The target is the tRNA threonylcarbamoyladenosine biosynthesis protein TsaE from Spirochaeta thermophila.

Target sequence: MGRRIASRITAPVVVALYAPLGGGKTTLMRGLARGWGYDGPVTSPSYTIVTVYEGEVPIYHIDAYRIASEEDLIYLGLEDILYGDGIAVIEWAEKVKTLLPERHVSITIEVVDASRRKITVKEEGR

Starting nanobody, numbered sequentially along the chain: EVQLAESGGGLVEPGGSLRLSCAASGRTDAIYSMGWGRQAPGKQRELVATIYNDGGLEYVDSVKGRFTISRDNAKNTVYLQMNSLKPEDTAVYYCNAITVESENEWEESWGQGTQVTVSS

Structure prediction before any mutation:
């Protein structure tokens, strides 16, 4: 699934992921990264807010759950990432919604029940 | 929505074979892909084989040459032929389906699972 979604999305881009805890974000991120040419390990960041995967272009995996303030964003250089030439994928994007570029892609994972997930891809700012 | 029903699991000796079946019902006209995932004790679920609506196939490296996925479109049924089974193939096997609800909406569905145990 993530590989197919990735094939429809071209750099430079900011991708906002919205999903409940345990909703499959990491599995989706793994598929996206593979679709953008990165075959290495993808895990949830434990100690860092930004992890970089080297695909066809840099893929910035950002976990906004741990961001305490907008000052943390400036310190981490997030503006350069969000407006740069690579791909930025932001988990927990609802915490930084006001900082997202007007044009970005949102991916929403909805857990329907124990056996089903619904995935919606939307181009924002168009 | 799509409902998935697996069958064909069981206990088999190393080197043996099993054939899993998964029947799809409901909104089967929207199916983009079907496949099989497996989950061993203490491990995360992994997809092992996928068949796409255009006939494309994908396998994880650990099962290539041993497992074959196939489809009977008339019955909306997908099969996993598992040959040369090894103890490390022991897992609960889940049928997986991806449906396209609209251009930008997908749904992922899993079955209830069928146990495959490979032991000497």
């Amino acid at each position: 699934m993530g590989r197919r979604i990735a094939s429809r999305i071209t750099a430079p881009v900011v991708v906002a992921l919205y999903a409940p805890l345990g909703g499959g974000k990491t599995t989706l991120m793994r598929g996206l990264a593979r679709g953008w040419g990165y075959d290495g390990p993808v895990t949830s960041p434990s100690y860092t807010i930004v992890t970089v995967y080297e695909g066809e272009v840099p893929i910035y995996h950002i976990d906004a759950y741990r961001i305490a303030s907008e000052e943390d964003l400036i310190y981490l250089g997030l503006e350069d990432i969000l407006y740069g030439d690579g791909i930025a994928v932001i988990e927990w994007a609802e915490k930084v919604k006001t900082l997202l570029p007007e044009r970005h892609v949102s991916i929403t994972i909805e857990v329907v029940d124990a056996s089903r997930r619904k995935i919606t891809v939307k181009e924002e700012g168009r | 929505e799509v409902q998935l029903a697996e069958s064909g699991g069981g206990l088999v000796e190393p080197g043996g074979s099993l054939r899993l079946s998964c029947a799809a019902s409901g909104r089967t006209d929207a199916i983009y892909s079907m496949g099989w995932g497996r989950q061993a004790p203490g491990k995360q679920r992994e997809l092992v084989a996928t068949i796409y609506n255009d006939g494309g196939l994908e396998y994880v490296d650990s099962v290539k040459g041993r497992f074959t996925i196939s489809r009977d479109n008339a019955k909306n049924t997908v099969y996993l032929q598992m040959n040369s089974l090894k103890p490390e193939d022991t897992a609960v096997y889940y049928c997986n389906a991806i449906t396209v609800e609209s251009e930008n909406e997908w749904e992922e569905s899993w079955g209830q699972g069928t146990q495959v145990t490979v032991s000497s």

All structures and binding outcomes described here are computed predictions rather than measurements.

The first candidate carries Asn104→Thr in the nanobody's CDR3 loop, where asparagine hydrogen-bonds to target Arg8, rests against target Val121 and pairs with its backbone. The modelled interaction is essentially unchanged, and the starting design remains the running best. Threonine keeps only the backbone bond, while binder Glu103 and Glu105 lose their salt bridges to target Arg8 and Lys118. These side-chain contacts may therefore contribute little here.

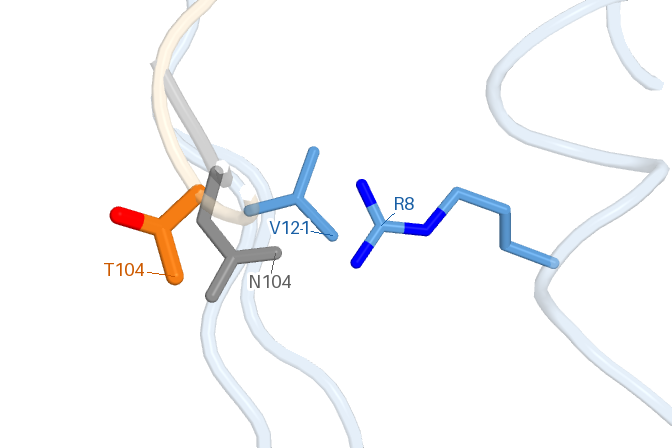
Asn104→Thr near target Arg8 and Val121, with the old side chain in gray, the new one in orange and target residues in blue. These views use one predicted model apiece and draw its polar contacts as dashes; the text follows the consensus of the predictions, so the two can differ.

The next candidate combines Trp106→Phe and Glu108→Leu in CDR3. Tryptophan contacts target Met1, Ile5 and Val121, and the two positions form backbone hydrogen bonds with target Ile119 and Arg117, respectively. The pair ranks worse and is dropped. No reliable bound arrangement emerges, so contacts cannot show which edit is responsible.

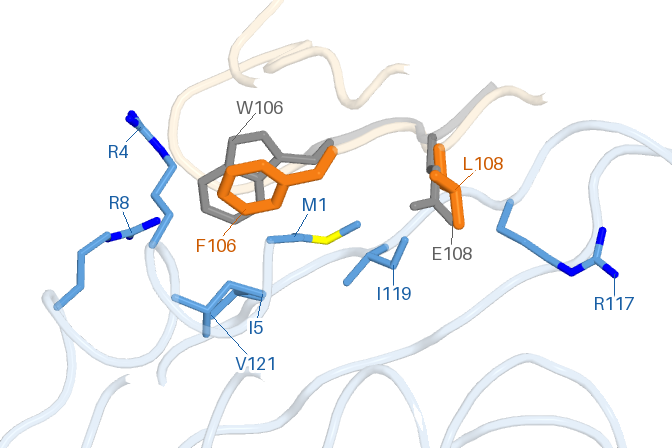
Trp106→Phe and Glu108→Leu, with target residues including Met1, Ile5, Arg117 and Ile119.

Glu105→Gln and Glu108→Thr neutralize two CDR3 acids, the first salt-bridged to target Lys118 and the second backbone-bonded to target Arg117. Together they are predicted to weaken binding, and neither is kept. The nanobody's placement is again uncertain. Losing negative charge beside a basic target strand is one possible cause.

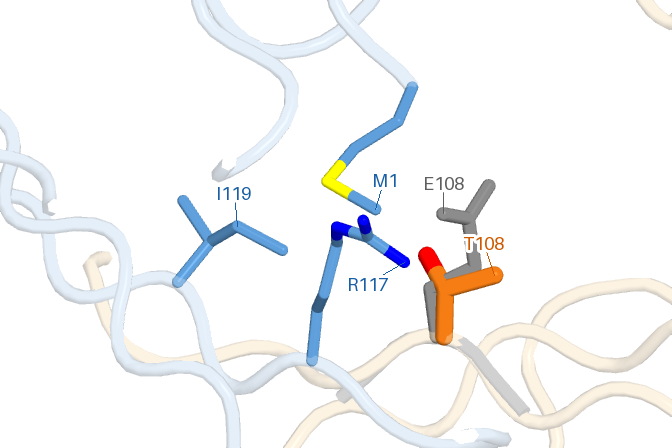
Glu108→Thr, laid onto the earlier design's pose, near target Met1, Arg117 and Ile119.

Tyr52→Glu in CDR2 comes with Ile98→Val in CDR3. The tyrosine grazes target Arg3, and the isoleucine lies against target Met1. The modelled interaction gets stronger, making this the running best. Val98 retains the Met1 contact, Glu52 brushes target Arg4, and binder Glu58 gains a salt bridge to target Arg34. An added acid plausibly suits this arginine-rich surface, although the effects of the two edits cannot be separated.

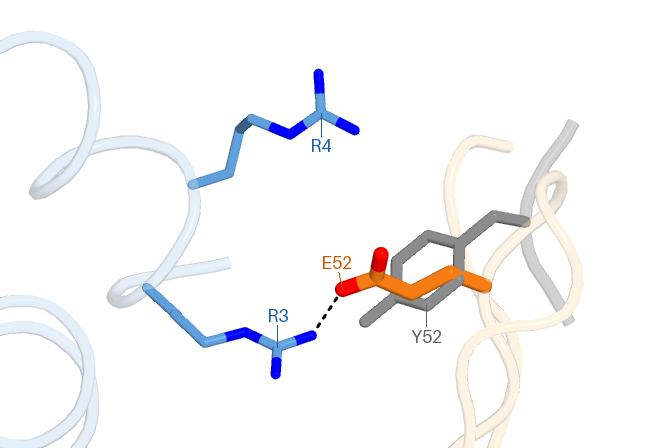
Tyr52→Glu beside target Arg3 and Arg4.

Trp106→Phe is now made alone, replacing the large ring that sits against target Met1, Ile5 and Val121. The candidate ranks better and becomes the running best. Phenylalanine contacts target Met1, Arg4 and Ile5 and preserves the backbone bond to Ile119, suggesting that the smaller ring fits better against the target's first helix. This points to Glu108→Leu as the liability in the earlier pair, though the surrounding design has since changed.

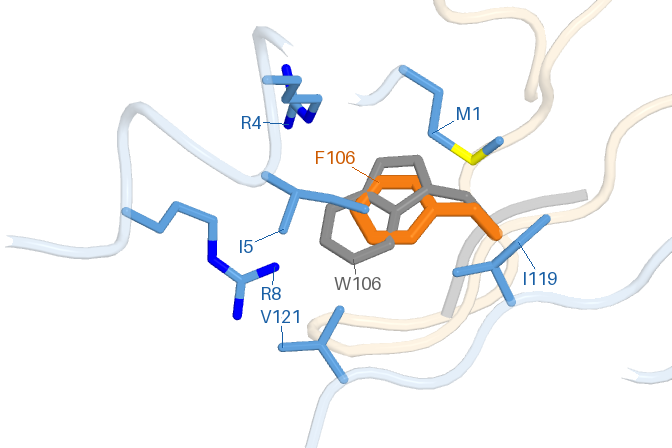
Trp106→Phe among target Met1, Arg4, Ile5, Ile119 and Val121.

Tyr59→Arg alters a CDR2 residue with no consistent target contact, and the accompanying Ser109→Asn alters a CDR3 residue that skims target Ser115 and Arg116. The ranking holds about level, so neither is adopted. Arg59 finds no stable partner. Asn109 settles against Arg116 while binder Glu105 loses its packing against target Lys118, changes that may offset each other.

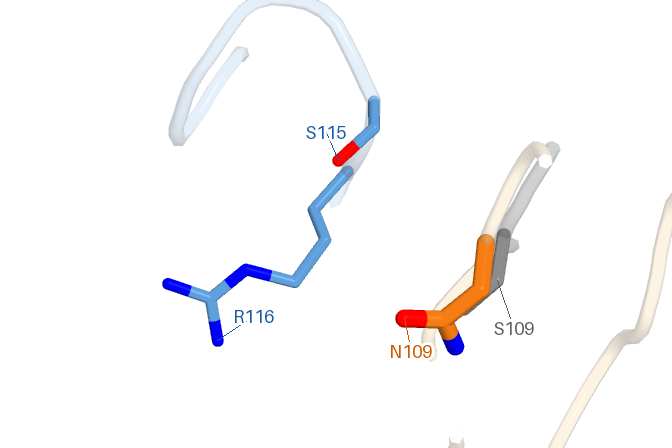
Ser109→Asn next to target Ser115 and Arg116.

Glu107→Ile replaces a CDR3 acid that forms a salt bridge with target Arg116. The edit is predicted to strengthen binding and joins the running best. Isoleucine lies against both Arg116 and Lys118 of the target. These residues have long hydrocarbon stems beneath their charged tips, and covering them may be worth more than an exposed salt bridge.

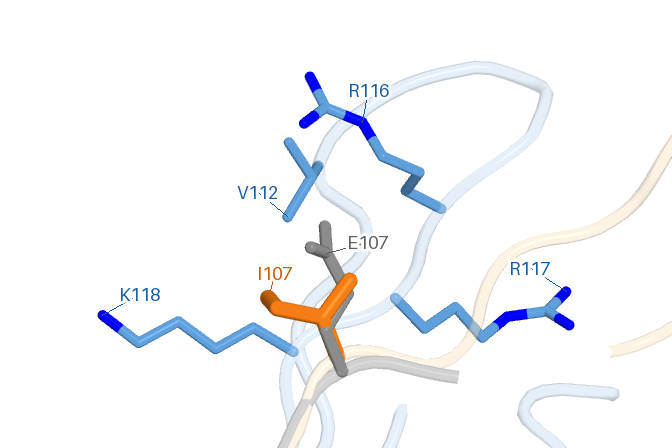
Glu107→Ile with target Val112, Arg116, Arg117 and Lys118.

In CDR2, Leu57→Arg changes a residue in only marginal contact with target Arg3. Predicted binding stays about the same, and leucine is retained. The arginine makes no persistent contact, and binder Glu58 stops packing against target Arg34. Position 57 appears too peripheral to matter much.

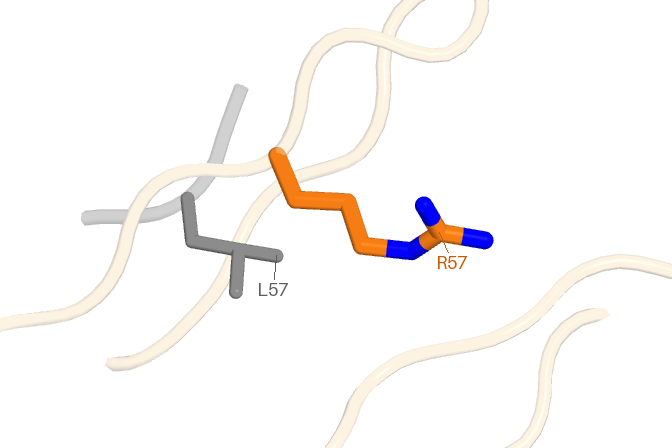
Leu57→Arg, with no target residue near enough to be drawn.

The following candidate pairs Tyr32→Asp in CDR1 with Glu58→Asp in CDR2. The tyrosine rests on target Met1 and Arg4, while the glutamate forms salt bridges with target Arg3 and Arg34. The modelled interaction strengthens, and both edits are carried forward. Asp32 hydrogen-bonds to the Met1 backbone and forms a salt bridge with Arg4. Asp58 gives up Arg3, keeps the Arg34 bridge and contacts target Arg30. Elsewhere, binder Glu52 meets Arg3, and binder Glu108 gains a salt bridge to target Arg117. Better charge pairing is a likely explanation, but neither edit is isolated.

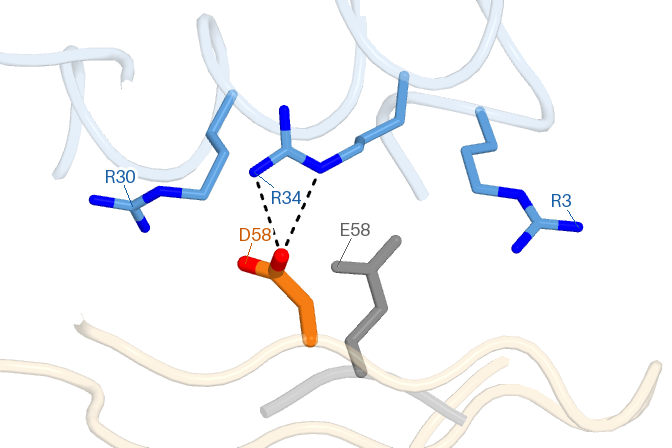
Glu58→Asp near target Arg3, Arg30 and Arg34.

Val98→Thr and Glu108→Asp modify CDR3, where valine touches target Met1 and glutamate holds target Arg117 through both a backbone bond and a salt bridge. The candidate ranks alongside the running best without replacing it. Thr98 still touches Met1, Asp108 keeps only the backbone bond, and the backbone of binder Tyr59 gains a hydrogen bond to target Arg30. The Arg117 salt bridge seems dispensable.

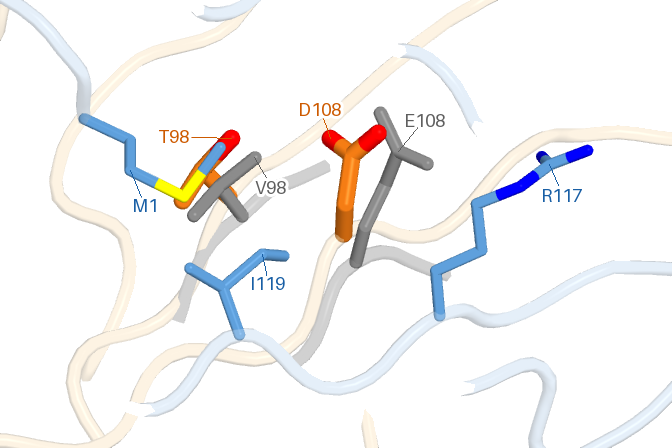
Glu108→Asp and Val98→Thr with target Met1, Arg117 and Ile119.

Asp58→Tyr is combined with Phe106→Ile. The aspartate engages target Arg30 and Arg34, and the phenylalanine by now nestles among target Met1, Arg4, Ile5 and Ile119. The modelled interaction gets far weaker, and both edits are discarded. Tyr58 touches Arg34 without a salt bridge, while Ile106 keeps its backbone bond but loses side-chain contact with Arg4 and Ile119. Binder Asp32 also loses its bond to Met1, and binder Leu47 leaves target Thr27. Lost charge pairing and a less well filled hydrophobic site may both contribute.

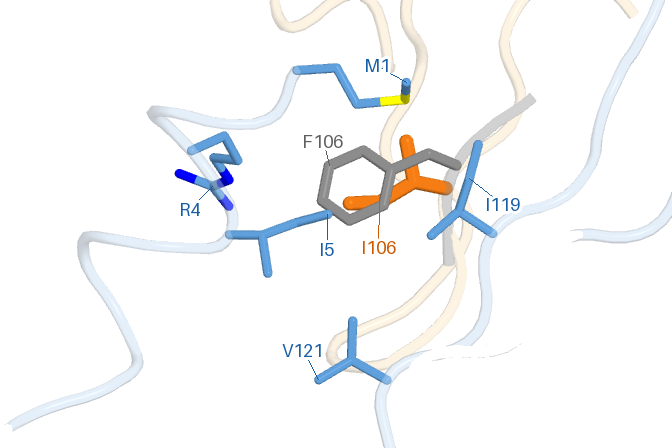
Phe106→Ile among target Met1, Arg4, Ile5, Ile119 and Val121.

Asp58→Tyr, at the same site by target Arg30 and Arg34, is next paired with Glu103→Lys, at a CDR3 position whose backbone bonds to target Arg8. This candidate ranks worse and is set aside. Lys103 keeps the backbone bond, but Tyr58 contacts only Arg30. The Leu47 contact is lost again, as is the salt bridge from binder Glu108 to target Arg117. Both edits make the nanobody more positive against a basic surface, which probably hurts. The milder decline hints that Phe106→Ile added to the preceding loss.

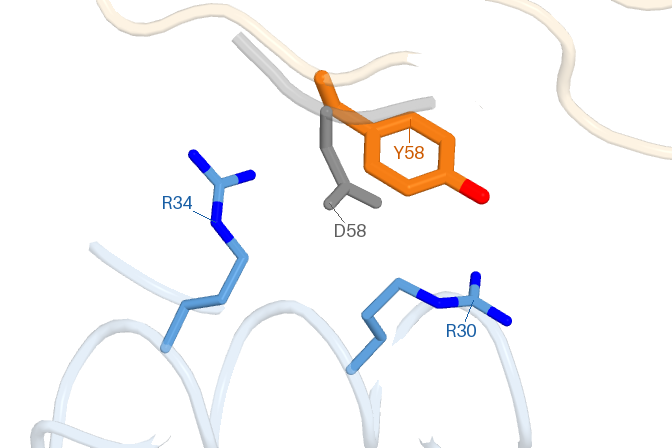
Asp58→Tyr beside target Arg30 and Arg34.

Gly56→Ala in CDR2 accompanies Glu108→Asp. The glycine just reaches target Arg3, and the glutamate pairs with target Arg117 through backbone and side chain. Little changes in predicted binding, and the running best stands. Ala56 remains at the fringe, and Asp108 again keeps the backbone bond without the salt bridge, supporting the inference that the bridge is optional.

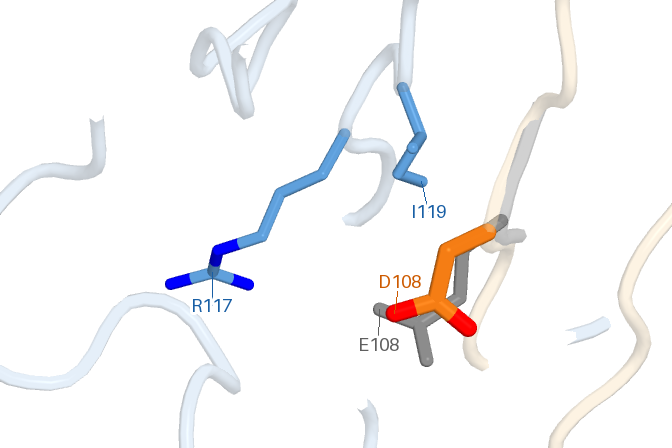
Glu108→Asp near target Arg117 and Ile119.

Asp32→Tyr and Glu52→Tyr restore two starting residues. The acids form salt bridges with target Arg4 and Arg3, respectively, and Asp32 also bonds to the backbone of target Met1. The reversal is predicted to weaken binding, so the acids stay. The tyrosines lean on the same target residues but make none of those polar bonds, suggesting that this helix favors complementary charge over aromatic bulk at one or both positions.

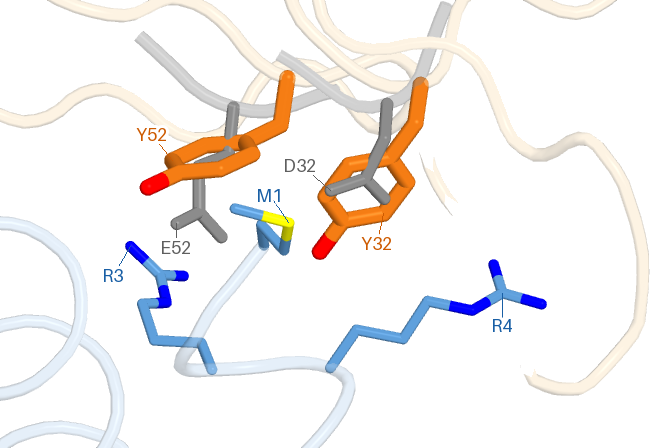
Asp32→Tyr and Glu52→Tyr with target Met1, Arg3 and Arg4.

Val98→Thr, made alone, puts a hydroxyl on the CDR3 side chain that contacts target Met1. The ranking is about the same, and valine is kept. Threonine maintains the contact, probably because its branched shape closely resembles that of valine.

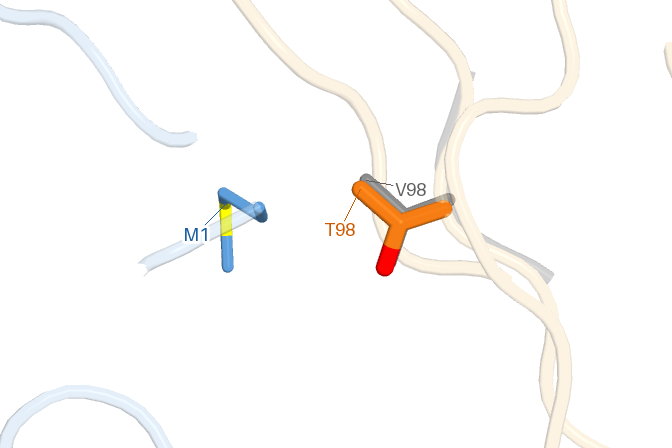
Val98→Thr beside target Met1.

The best design overall carries Tyr32→Asp, Tyr52→Glu, Glu58→Asp, Ile98→Val, Trp106→Phe and Glu107→Ile. It ranks far better than the start, and its interface is predicted with moderate confidence.

Final sequence: EVQLAESGGGLVEPGGSLRLSCAASGRTDAIDSMGWGRQAPGKQRELVATIENDGGLDYVDSVKGRFTISRDNAKNTVYLQMNSLKPEDTAVYYCNAVTVESENEFIESWGQGTQVTVSS

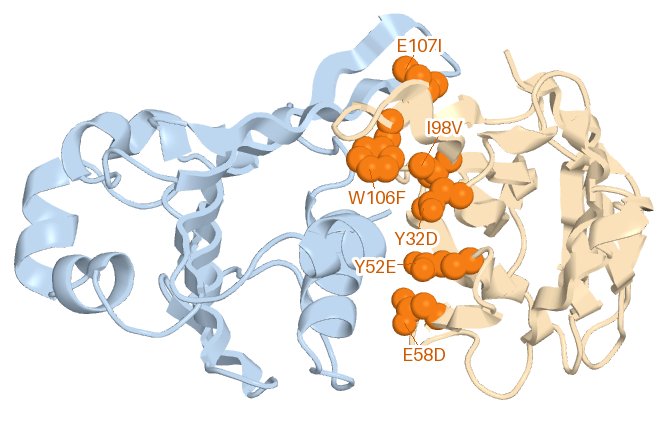
The whole final complex, with the target in pale blue, the binder in pale orange and side chains that differ from the start as orange spheres.

Against TsaE, the predictions favor a binder whose CDR3 and adjoining framework run along the target's Ser115 to Val121 segment, held by backbone hydrogen bonds from binder positions 104, 106, 108 and 110. Phenylalanine is preferred to tryptophan at 106, between the target's first helix and Ile119. Hydrophobic isoleucine is preferred to glutamate at 107, against target Arg116 and Lys118. A small branched residue, valine or threonine, suits position 98 beside target Met1.

Around this core, the predictions favor acids at binder positions 32, 52 and 58, facing target Arg4, Arg3 and Arg34, although that evidence comes from paired edits. Either acid serves at 108, and the edits tried at 56, 57, 59, 104 and 109 make little difference. The changes to avoid, likewise seen only in combination, are tyrosine in place of the arginine-facing acids, isoleucine at 106, lysine at 103, and neutral replacements for the acids at 105 and 108.